# Tuning a nanobody against a phage tail assembly protein

The starting design is a 122-residue nanobody (VHH) that sits on a mostly helical face of a phage tail assembly protein from an unclassified Anaerocolumna.

Target sequence: MNEKEMTTTETVTKVHVIQFKAPYLFECMEYKEIDLSGLDDLSTDDLLTAENMYLKTGGTSINPETTLLYSLILAHIASDKPFEFFGKLPAKEAMKIKKEVYRFFYGRV

Starting nanobody: QVQLQESGGGLVQAGGSLRLSCAKSGRDEVMLVDGWFRQAPGKEREFVAAIFEAFDFKNYADSVKGRFTILRDKGMNTAYLQMNSLEPEDTAVYYCAAWFMFRATRRVGLFWGQGTQVTVSS

This is the structural model for those sequences.
Amino acid sequence: MNEKEMTTTETVTKVHVIQFKAPYLFECMEYKEIDLSGLDDLSTDDLLTAENMYLKTGGTSINPETTLLYSLILAHIASDKPFEFFGKLPAKEAMKIKKEVYRFFYGRV
Amino acid sequence: QVQLQESGGGLVQAGGSLRLSCAKSGRDEVMLVDGWFRQAPGKEREFVAAIFEAFDFKNYADSVKGRFTILRDKGMNTAYLQMNSLEPEDTAVYYCAAWFMFRATRRVGLFWGQGTQVTVSS
């Protein structure tokens, strides 16, 4: 932990940034990462919206946050990326997003 | 203002086919999910099929798998429900639904059509 950044912004500035193993090409642009820091700004309404989309489209898990579909819905809501960005990700990168959403819900319980 | 209009319903014999259409309007909204639901007399509205635009991922209720196919035409901003091997228990009012994200606010909304009647006689 670097002491110069401890007291004011340390927990919010770099949290939820996922580094890709290799550059991801989307719409002729290269991406080396995705910033999911918007997870920290989600409201109750955002969570209920994601839950509603998941359940009303045939989702059956009692723990939606453990599913890939719910995780990608939240990642879309929490980022500046269009839904299409997530649809062609390499599988291992999509699984990092799923893990990050799971850690958002349970990582500090 | 997102508006959804269903068409293609009607009366059909058991074993027959129908194709429902859902025309959507909305210029500055981003389509996320197209869905079809139905409500039989005296029952709750139930899920039939959905397609996630970004993934071409389709999900179906167990009762319609293998008989119904959800389709979309992005150029016409239209979703379809192809219904084959229809049975009397498929009789219901069918509603299209769509989840949109508004570009300016990035808020997500769920919108419904008015419904179209499908009647399957034996």

Numbering runs sequentially along each chain rather than following an antibody scheme. The nanobody's CDR2 puts Phe52 and Phe55 on a hydrophobic patch around target Leu69, Leu72, Phe83 and Phe86. Leu32 of CDR1 meets target Met53 and Phe83, while Trp99 of CDR3 and the framework's Phe37 and Phe47 cover the area around target Lys56 and Thr57.

All structures here are models, and the binding effects are estimates that no experiment has tested. Each candidate mutates the working design, meaning the best nanobody so far.

## 1. Phe52→Met

Phe52 in CDR2 rests against target Thr57, Leu69 and Phe83. Introduced into this binder, Phe52→Met is a predicted setback for binding. No reliable pose emerges, though a flexible methionine may fill this space less well than the ring. Phenylalanine stays.

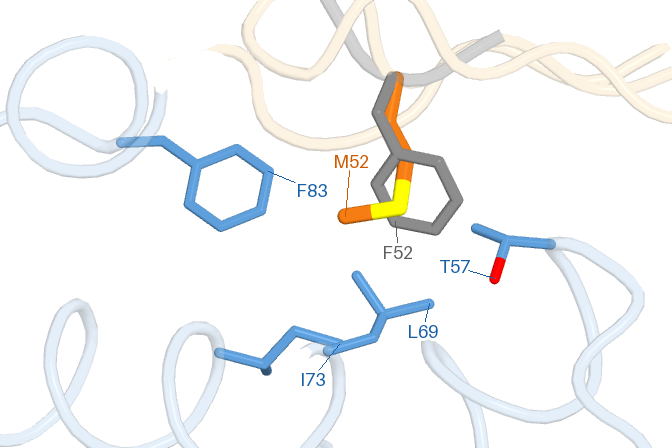
Phe52→Met beside target Thr57, Leu69, Ile73 and Phe83, with the old side chain gray, the new one orange and target residues blue. Here and below, any dashes link polar atoms that lie close in one sampled model; only those that persist from model to model count as bonds in the text.

## 2. Trp99→Tyr

Trp99 in CDR3 lies across target Met53, Lys56 and Thr57. Changing it to tyrosine decreases the binder's computed affinity. The variant cannot be placed with confidence, but a smaller ring plausibly covers too little of this helix. Tryptophan is kept.

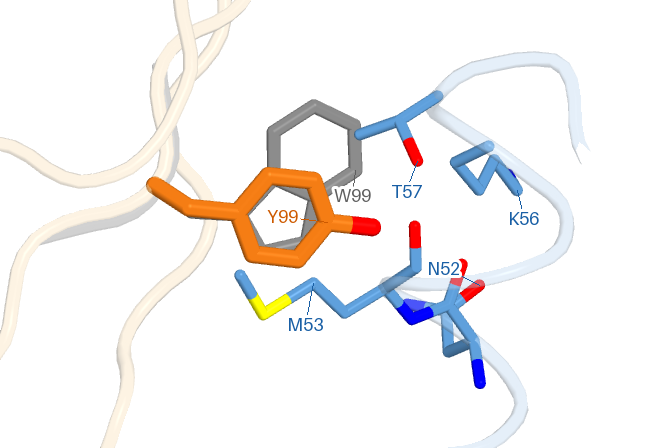
Trp99→Tyr with target Asn52, Met53, Lys56 and Thr57.

## 3. Phe55→Trp

Phe55 in CDR2 contacts target Leu72, Phe83, Phe86 and Gly87. In the model, Phe55→Trp seems to help, and it enters the working design.

Tryptophan keeps those partners and adds a hydrogen bond to the backbone of target Phe83. Elsewhere, binder Trp99 picks up target Asn52, while binder Ala54 loses target Phe83. The gain probably comes from the indole, which offers both a broad nonpolar face and an NH donor.

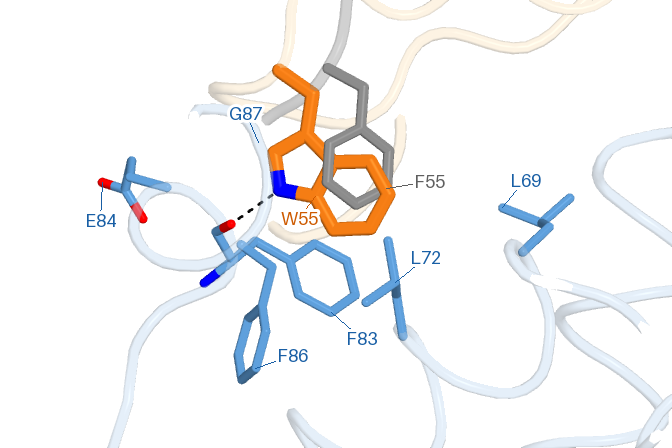
Phe55→Trp among target Leu72, Phe83, Phe86 and Gly87.

## 4. Phe52→Ser + Ala54→Lys + Val108→Phe

Phe52 touches target Thr57, Leu69 and Phe83, nearby Ala54 meets target Glu84, and Val108 in CDR3 meets target Thr49. This variant's predicted affinity is far lower than the working design's, so it is dropped. Its pose is uncertain. Serine may give up hydrophobic packing, or the larger residues may crowd the interface, but their effects cannot be separated.

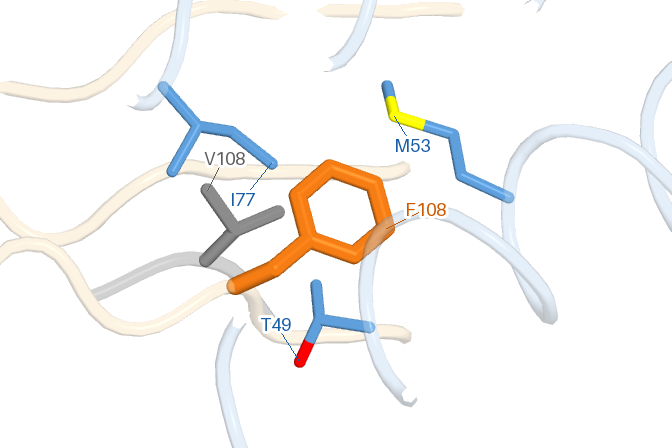
Val108→Phe, overlaid on the earlier design's pose, near target Thr49, Met53 and Ile77.

## 5. Ala54→His

Ala54 sets its methyl group against target Glu84. In the histidine mutant, modeled binding is greatly diminished, and alanine stays. There is no dependable structure to explain why, though the ring may be hard to accommodate in this version of the binder.

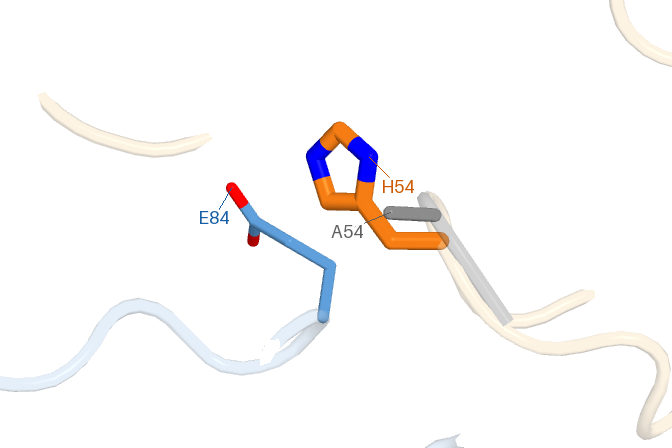
Ala54→His next to target Glu84.

## 6. Trp55→Tyr

Trp55 covers target Leu72, Phe83, Phe86 and Gly87 and hydrogen bonds to the Phe83 backbone. With Trp55→Tyr, the binder is expected to bind much less tightly, so tryptophan remains. No clear binding mode appears. Tyrosine can also donate a hydrogen bond, but its smaller ring and differently placed donor probably cannot mimic the indole.

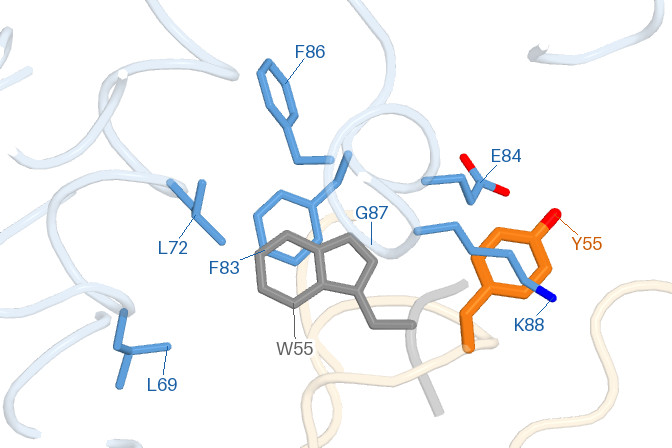
Trp55→Tyr among target Leu72, Phe83, Phe86 and Gly87.

## 7. Ala50→Ser + Phe52→Tyr + Trp55→Phe

In CDR2, Ala50 touches target Thr57, Phe52 spans target Thr57, Leu69 and Phe83, and Trp55 holds the patch around target Phe83. Introduced together, these mutations are a large predicted setback and are discarded. The model settles on no convincing pose. Reversing candidate 3 removes the indole donor, and the new hydroxyls may be costly to bury.

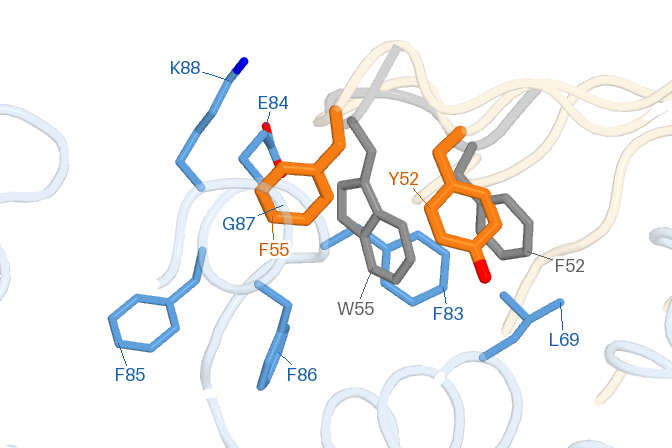
Phe52→Tyr + Trp55→Phe, overlaid on the earlier design's pose, near target Leu69, Phe83, Phe86 and Gly87.

## 8. Phe52→Met + Ala54→Met + Arg107→Thr

Phe52 sits on target Thr57, Leu69 and Phe83, and Ala54 on target Glu84, while Arg107 in CDR3 forms a salt bridge with target Asp45. The combined change sharply decreases computed affinity and is not kept. No trustworthy pose results. Phe52→Met was already unfavorable alone, and losing the arginine's charge may add to the cost.

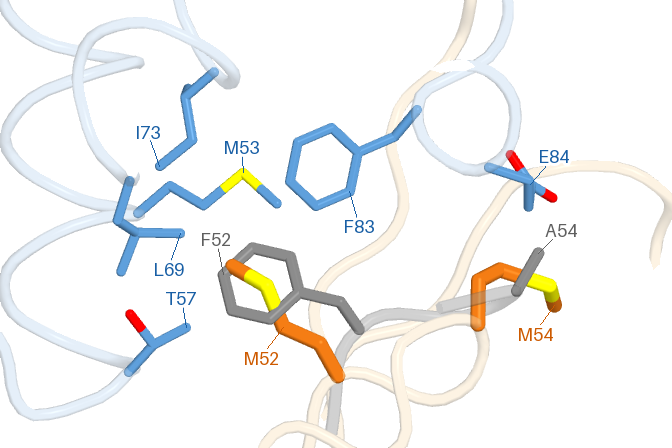
Phe52→Met + Ala54→Met with target Thr57, Leu69, Phe83 and Glu84.

## 9. Leu32→Val + Ala50→Tyr + Arg107→Ser

Leu32 contacts target Met53 and Phe83, Ala50 faces target Thr57, and Arg107 pairs with target Asp45. This set seems to hurt predicted binding badly, and the working design stands. Without a credible pose the cause is open: valine has less reach, tyrosine may not fit where alanine did, and serine cannot form a salt bridge.

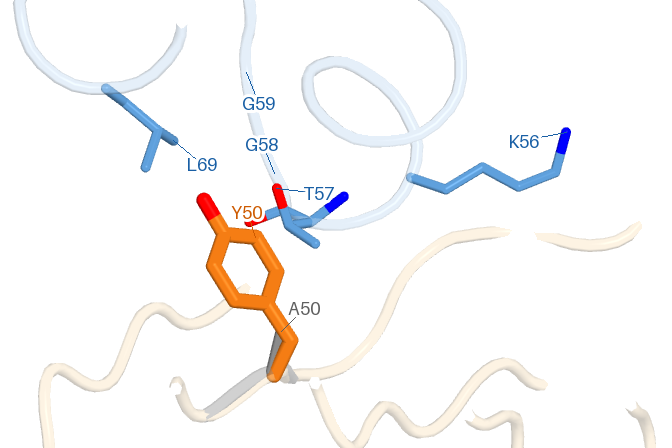
Ala50→Tyr, overlaid on the earlier design's pose, near target Lys56, Thr57, Gly58 and Leu69.

## 10. Val108→Ile

Val108 in CDR3 leans on target Thr49. The isoleucine variant has higher predicted affinity and becomes the working design. It keeps that contact and also reaches target Ile77. The extra carbon likely extends hydrophobic packing while preserving valine's β-branched shape.

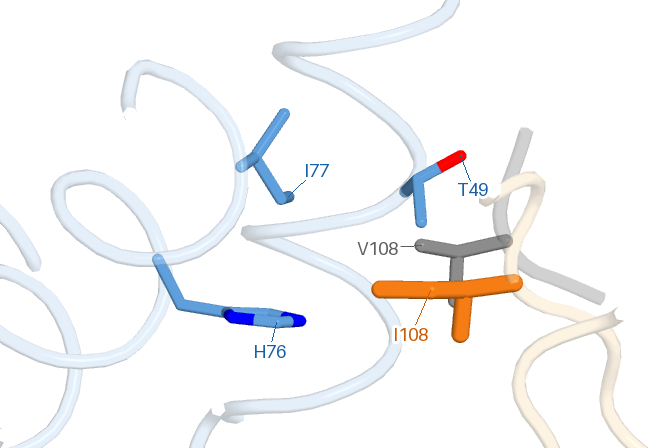
Val108→Ile with target Thr49, His76 and Ile77.

## 11. Leu32→Met

Leu32 in CDR1 lies against target Met53 and Phe83. In the methionine mutant, modeled binding is enhanced, and the mutation is carried forward. Met32 has the same partners, while a salt bridge appears between binder Asp56 and target Lys88. Perhaps the unbranched chain lets the loops seat more comfortably.

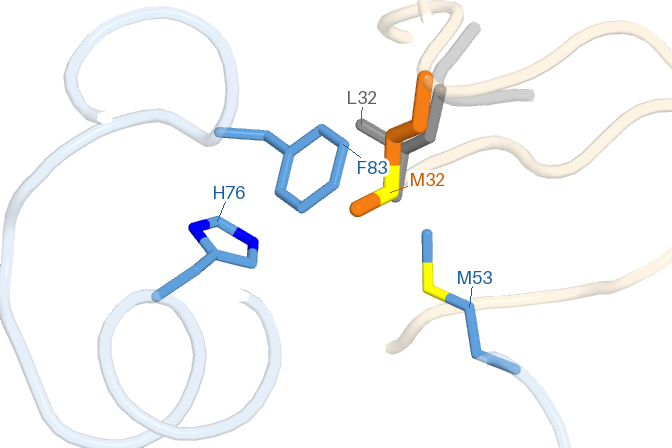
Leu32→Met with target Met53, His76 and Phe83.

## 12. Asp56→Asn

Asp56 in CDR2 makes that salt bridge to target Lys88. With Asp56→Asn, the binder is expected to bind about as tightly, so the working design is unchanged. Asparagine makes no lasting target contact. The bridge thus appears to be worth little, as is common for charge pairs exposed to water.

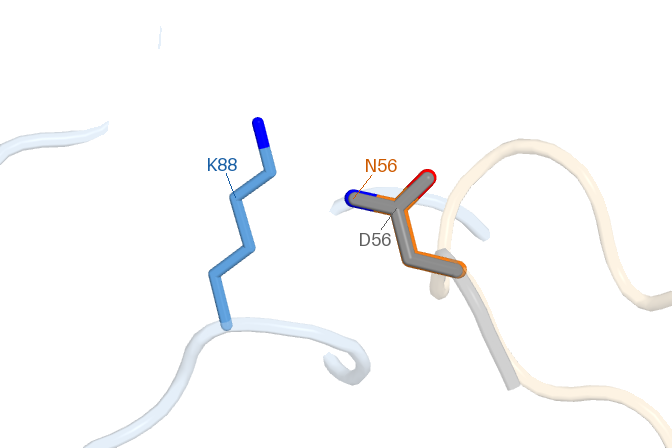
Asp56→Asn near target Lys88.

## 13. Ala54→His + Asp56→Asn + Phe100→Leu

Ala54 touches target Glu84, Asp56 pairs with target Lys88, and Phe100 in CDR3 has no consistent target partner. Introduced together, these mutations are a predicted improvement, and all are adopted.

His54 rests on target Glu84, while neither Asn56 nor Leu100 steadily engages the target. These contacts do not explain the gain. Histidine alone was strongly unfavorable in candidate 5, so its effect seems to depend on context, whether the accompanying mutations or the Met32 and Ile108 acquired since.

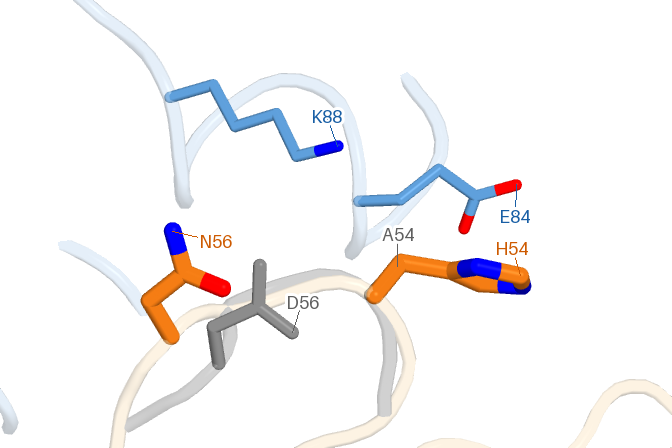
Ala54→His + Asp56→Asn with target Glu84 and Lys88.

## 14. Met101→Ile

Met101 in CDR3 only grazes target His76. Changing it to isoleucine decreases the binder's computed affinity, so methionine stays. Ile101 makes fuller contact with that histidine, but binder Asn59 loses its packing against target Gly58. A branched residue here may shift the binder at the expense of contacts elsewhere.

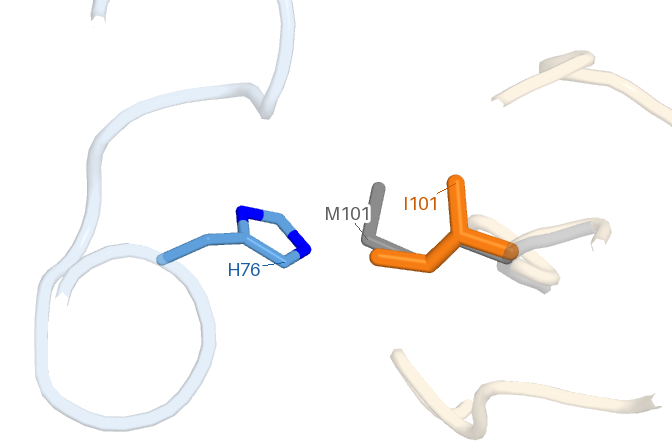
Met101→Ile beside target His76.

## 15. Arg103→Lys

Arg103 in CDR3 has no stable contact with the target. Arg103→Lys seems to do essentially nothing to predicted binding and is not taken up. Lysine finds no partner either, which fits a charge-preserving swap away from the interface.

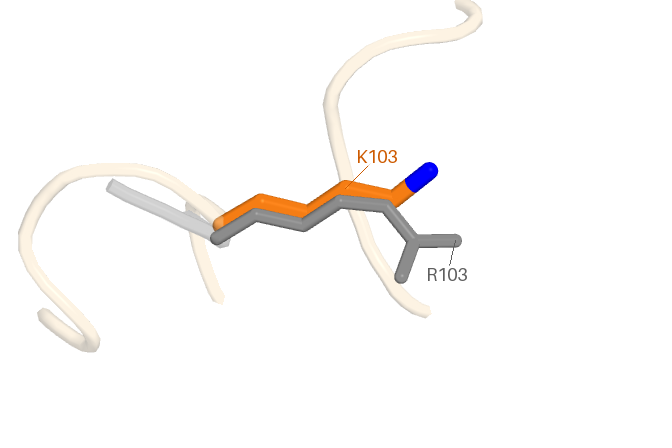
Arg103→Lys, with no target residue close enough to draw.

## 16. Val33→Ile + Phe52→Ile + Met101→Gly

Val33 in CDR1 touches target Thr57 and Phe83, Phe52 touches both of those and target Leu69, and Met101 brushes target His76. This variant's predicted affinity is higher, making it the working design.

Ile33 now meets target Met53 and Thr57, Ile52 keeps only target Phe83, and Gly101 has no steady partner. Binder Trp55 gains target Ile73, and binder Phe57 settles onto target Thr57 and Leu69. In exchange, binder Phe47 and Asn59 lose packing on target Lys56 and Gly58 respectively, and binder Arg106 loses its hydrogen bond to the target His76 backbone.

This looks like a repacking in which Phe57 takes over surface vacated by the old ring, though no single mutation can be credited.

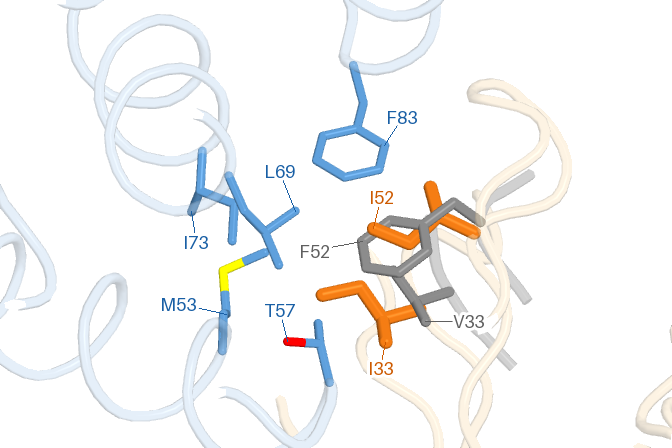
Val33→Ile + Phe52→Ile with target Met53, Thr57, Leu69, Ile73 and Phe83.

## 17. Val30→Leu + Ile52→Val + Leu110→His

Val30 in CDR1 skims target Glu84, Ile52 presses on target Phe83, and Leu110 in CDR3 lightly contacts target Asn52 and Lys56. In this mutant, modeled binding is greatly diminished, and nothing is kept. Its placement is unreliable. Shortening Ile52 may leave a gap, but either other mutation could be responsible.

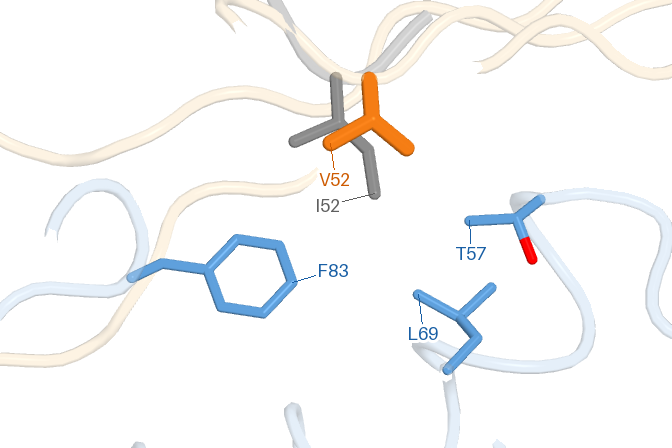
Ile52→Val with target Thr57, Leu69 and Phe83.

## 18. Trp99→Ser

Trp99 now lies along target Asn52, Met53 and Lys56. With Trp99→Ser, the binder is expected to bind far less tightly, so tryptophan stays. The model gives no firm pose. Together with candidate 2, the result suggests that this site needs the indole's large surface.

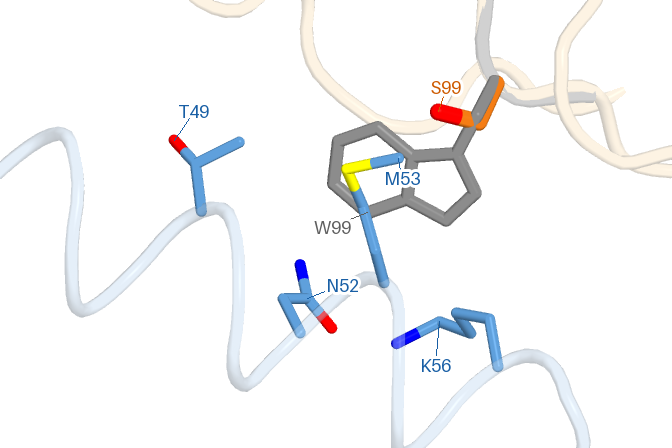
Trp99→Ser, overlaid on the earlier design's pose, near target Thr49, Asn52, Met53 and Lys56.

## 19. Met32→Leu + His54→Val + Trp55→Leu

Met32 contacts target Met53 and Phe83, and His54 meets target Glu84. Trp55 covers target Leu69, Leu72, Ile73, Phe83, Phe86 and Gly87 and makes its backbone hydrogen bond. Introduced together, these mutations are a predicted setback and are left out.

Leu32 keeps the same partners and Val54 adds target Phe83, while binder Phe47 and Ile52 pick up target Lys56 and Leu69 respectively. Leu55, however, holds only target Phe83 and Phe86, with no hydrogen bond. That loss is the likeliest cause, although undoing candidate 11 may contribute.

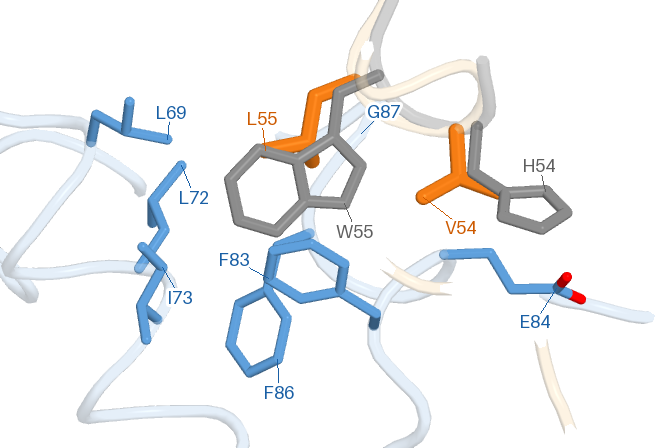
His54→Val + Trp55→Leu with target Leu69, Leu72, Ile73, Phe83, Glu84 and Phe86.

## What this target wants from a binder

The best design overall is candidate 16, which has a confidently modeled interface and is predicted to bind far better than the start. It carries Leu32→Met + Val33→Ile + Phe52→Ile + Ala54→His + Phe55→Trp + Asp56→Asn + Phe100→Leu + Met101→Gly + Val108→Ile.

Final nanobody: QVQLQESGGGLVQAGGSLRLSCAKSGRDEVMMIDGWFRQAPGKEREFVAAIIEHWNFKNYADSVKGRFTILRDKGMNTAYLQMNSLEPEDTAVYYCAAWLGFRATRRIGLFWGQGTQVTVSS

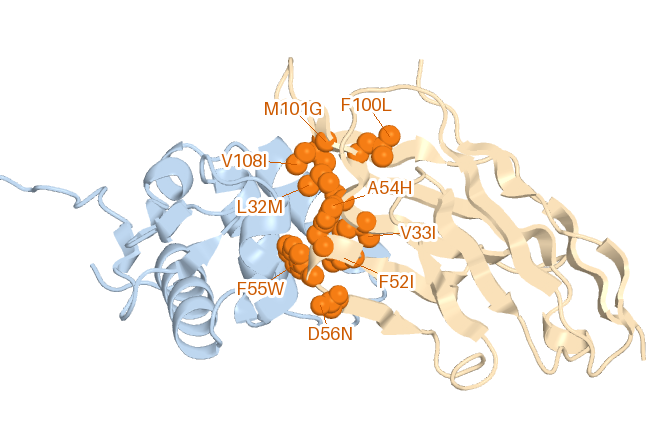
The final complex, with the target pale blue, the binder pale orange and side chains that differ from the start as orange spheres.

The predictions favor a largely hydrophobic interface anchored by two binder tryptophans. Trp55 covers the patch around target Leu72, Phe83 and Phe86 and hydrogen bonds to the backbone, while Trp99 lies along target Asn52, Met53 and Lys56. Every candidate that shrinks either one fares worse.

Around them, the models prefer well-fitted nonpolar side chains: binder Met32 against target Met53 and Phe83, and binder Ile108 reaching target Ile77. Isoleucines at binder positions 33 and 52 are favored as a set with Gly101, with binder Phe57 covering target Thr57 and Leu69. Binder Phe37, Phe47, Ala50, Asn59 and Trp112 complete the contact along target Lys56 to Gly58.

The predictions argue against methionine at binder position 52 and isoleucine at 101. Serine, tyrosine or valine at 52, larger residues at 50 and removal of Arg107 are also suspect, though they appear only in combinations. The salt bridge to target Lys88 seems dispensable, and histidine at binder position 54 is favored only alongside other mutations, so it needs checking in any new background.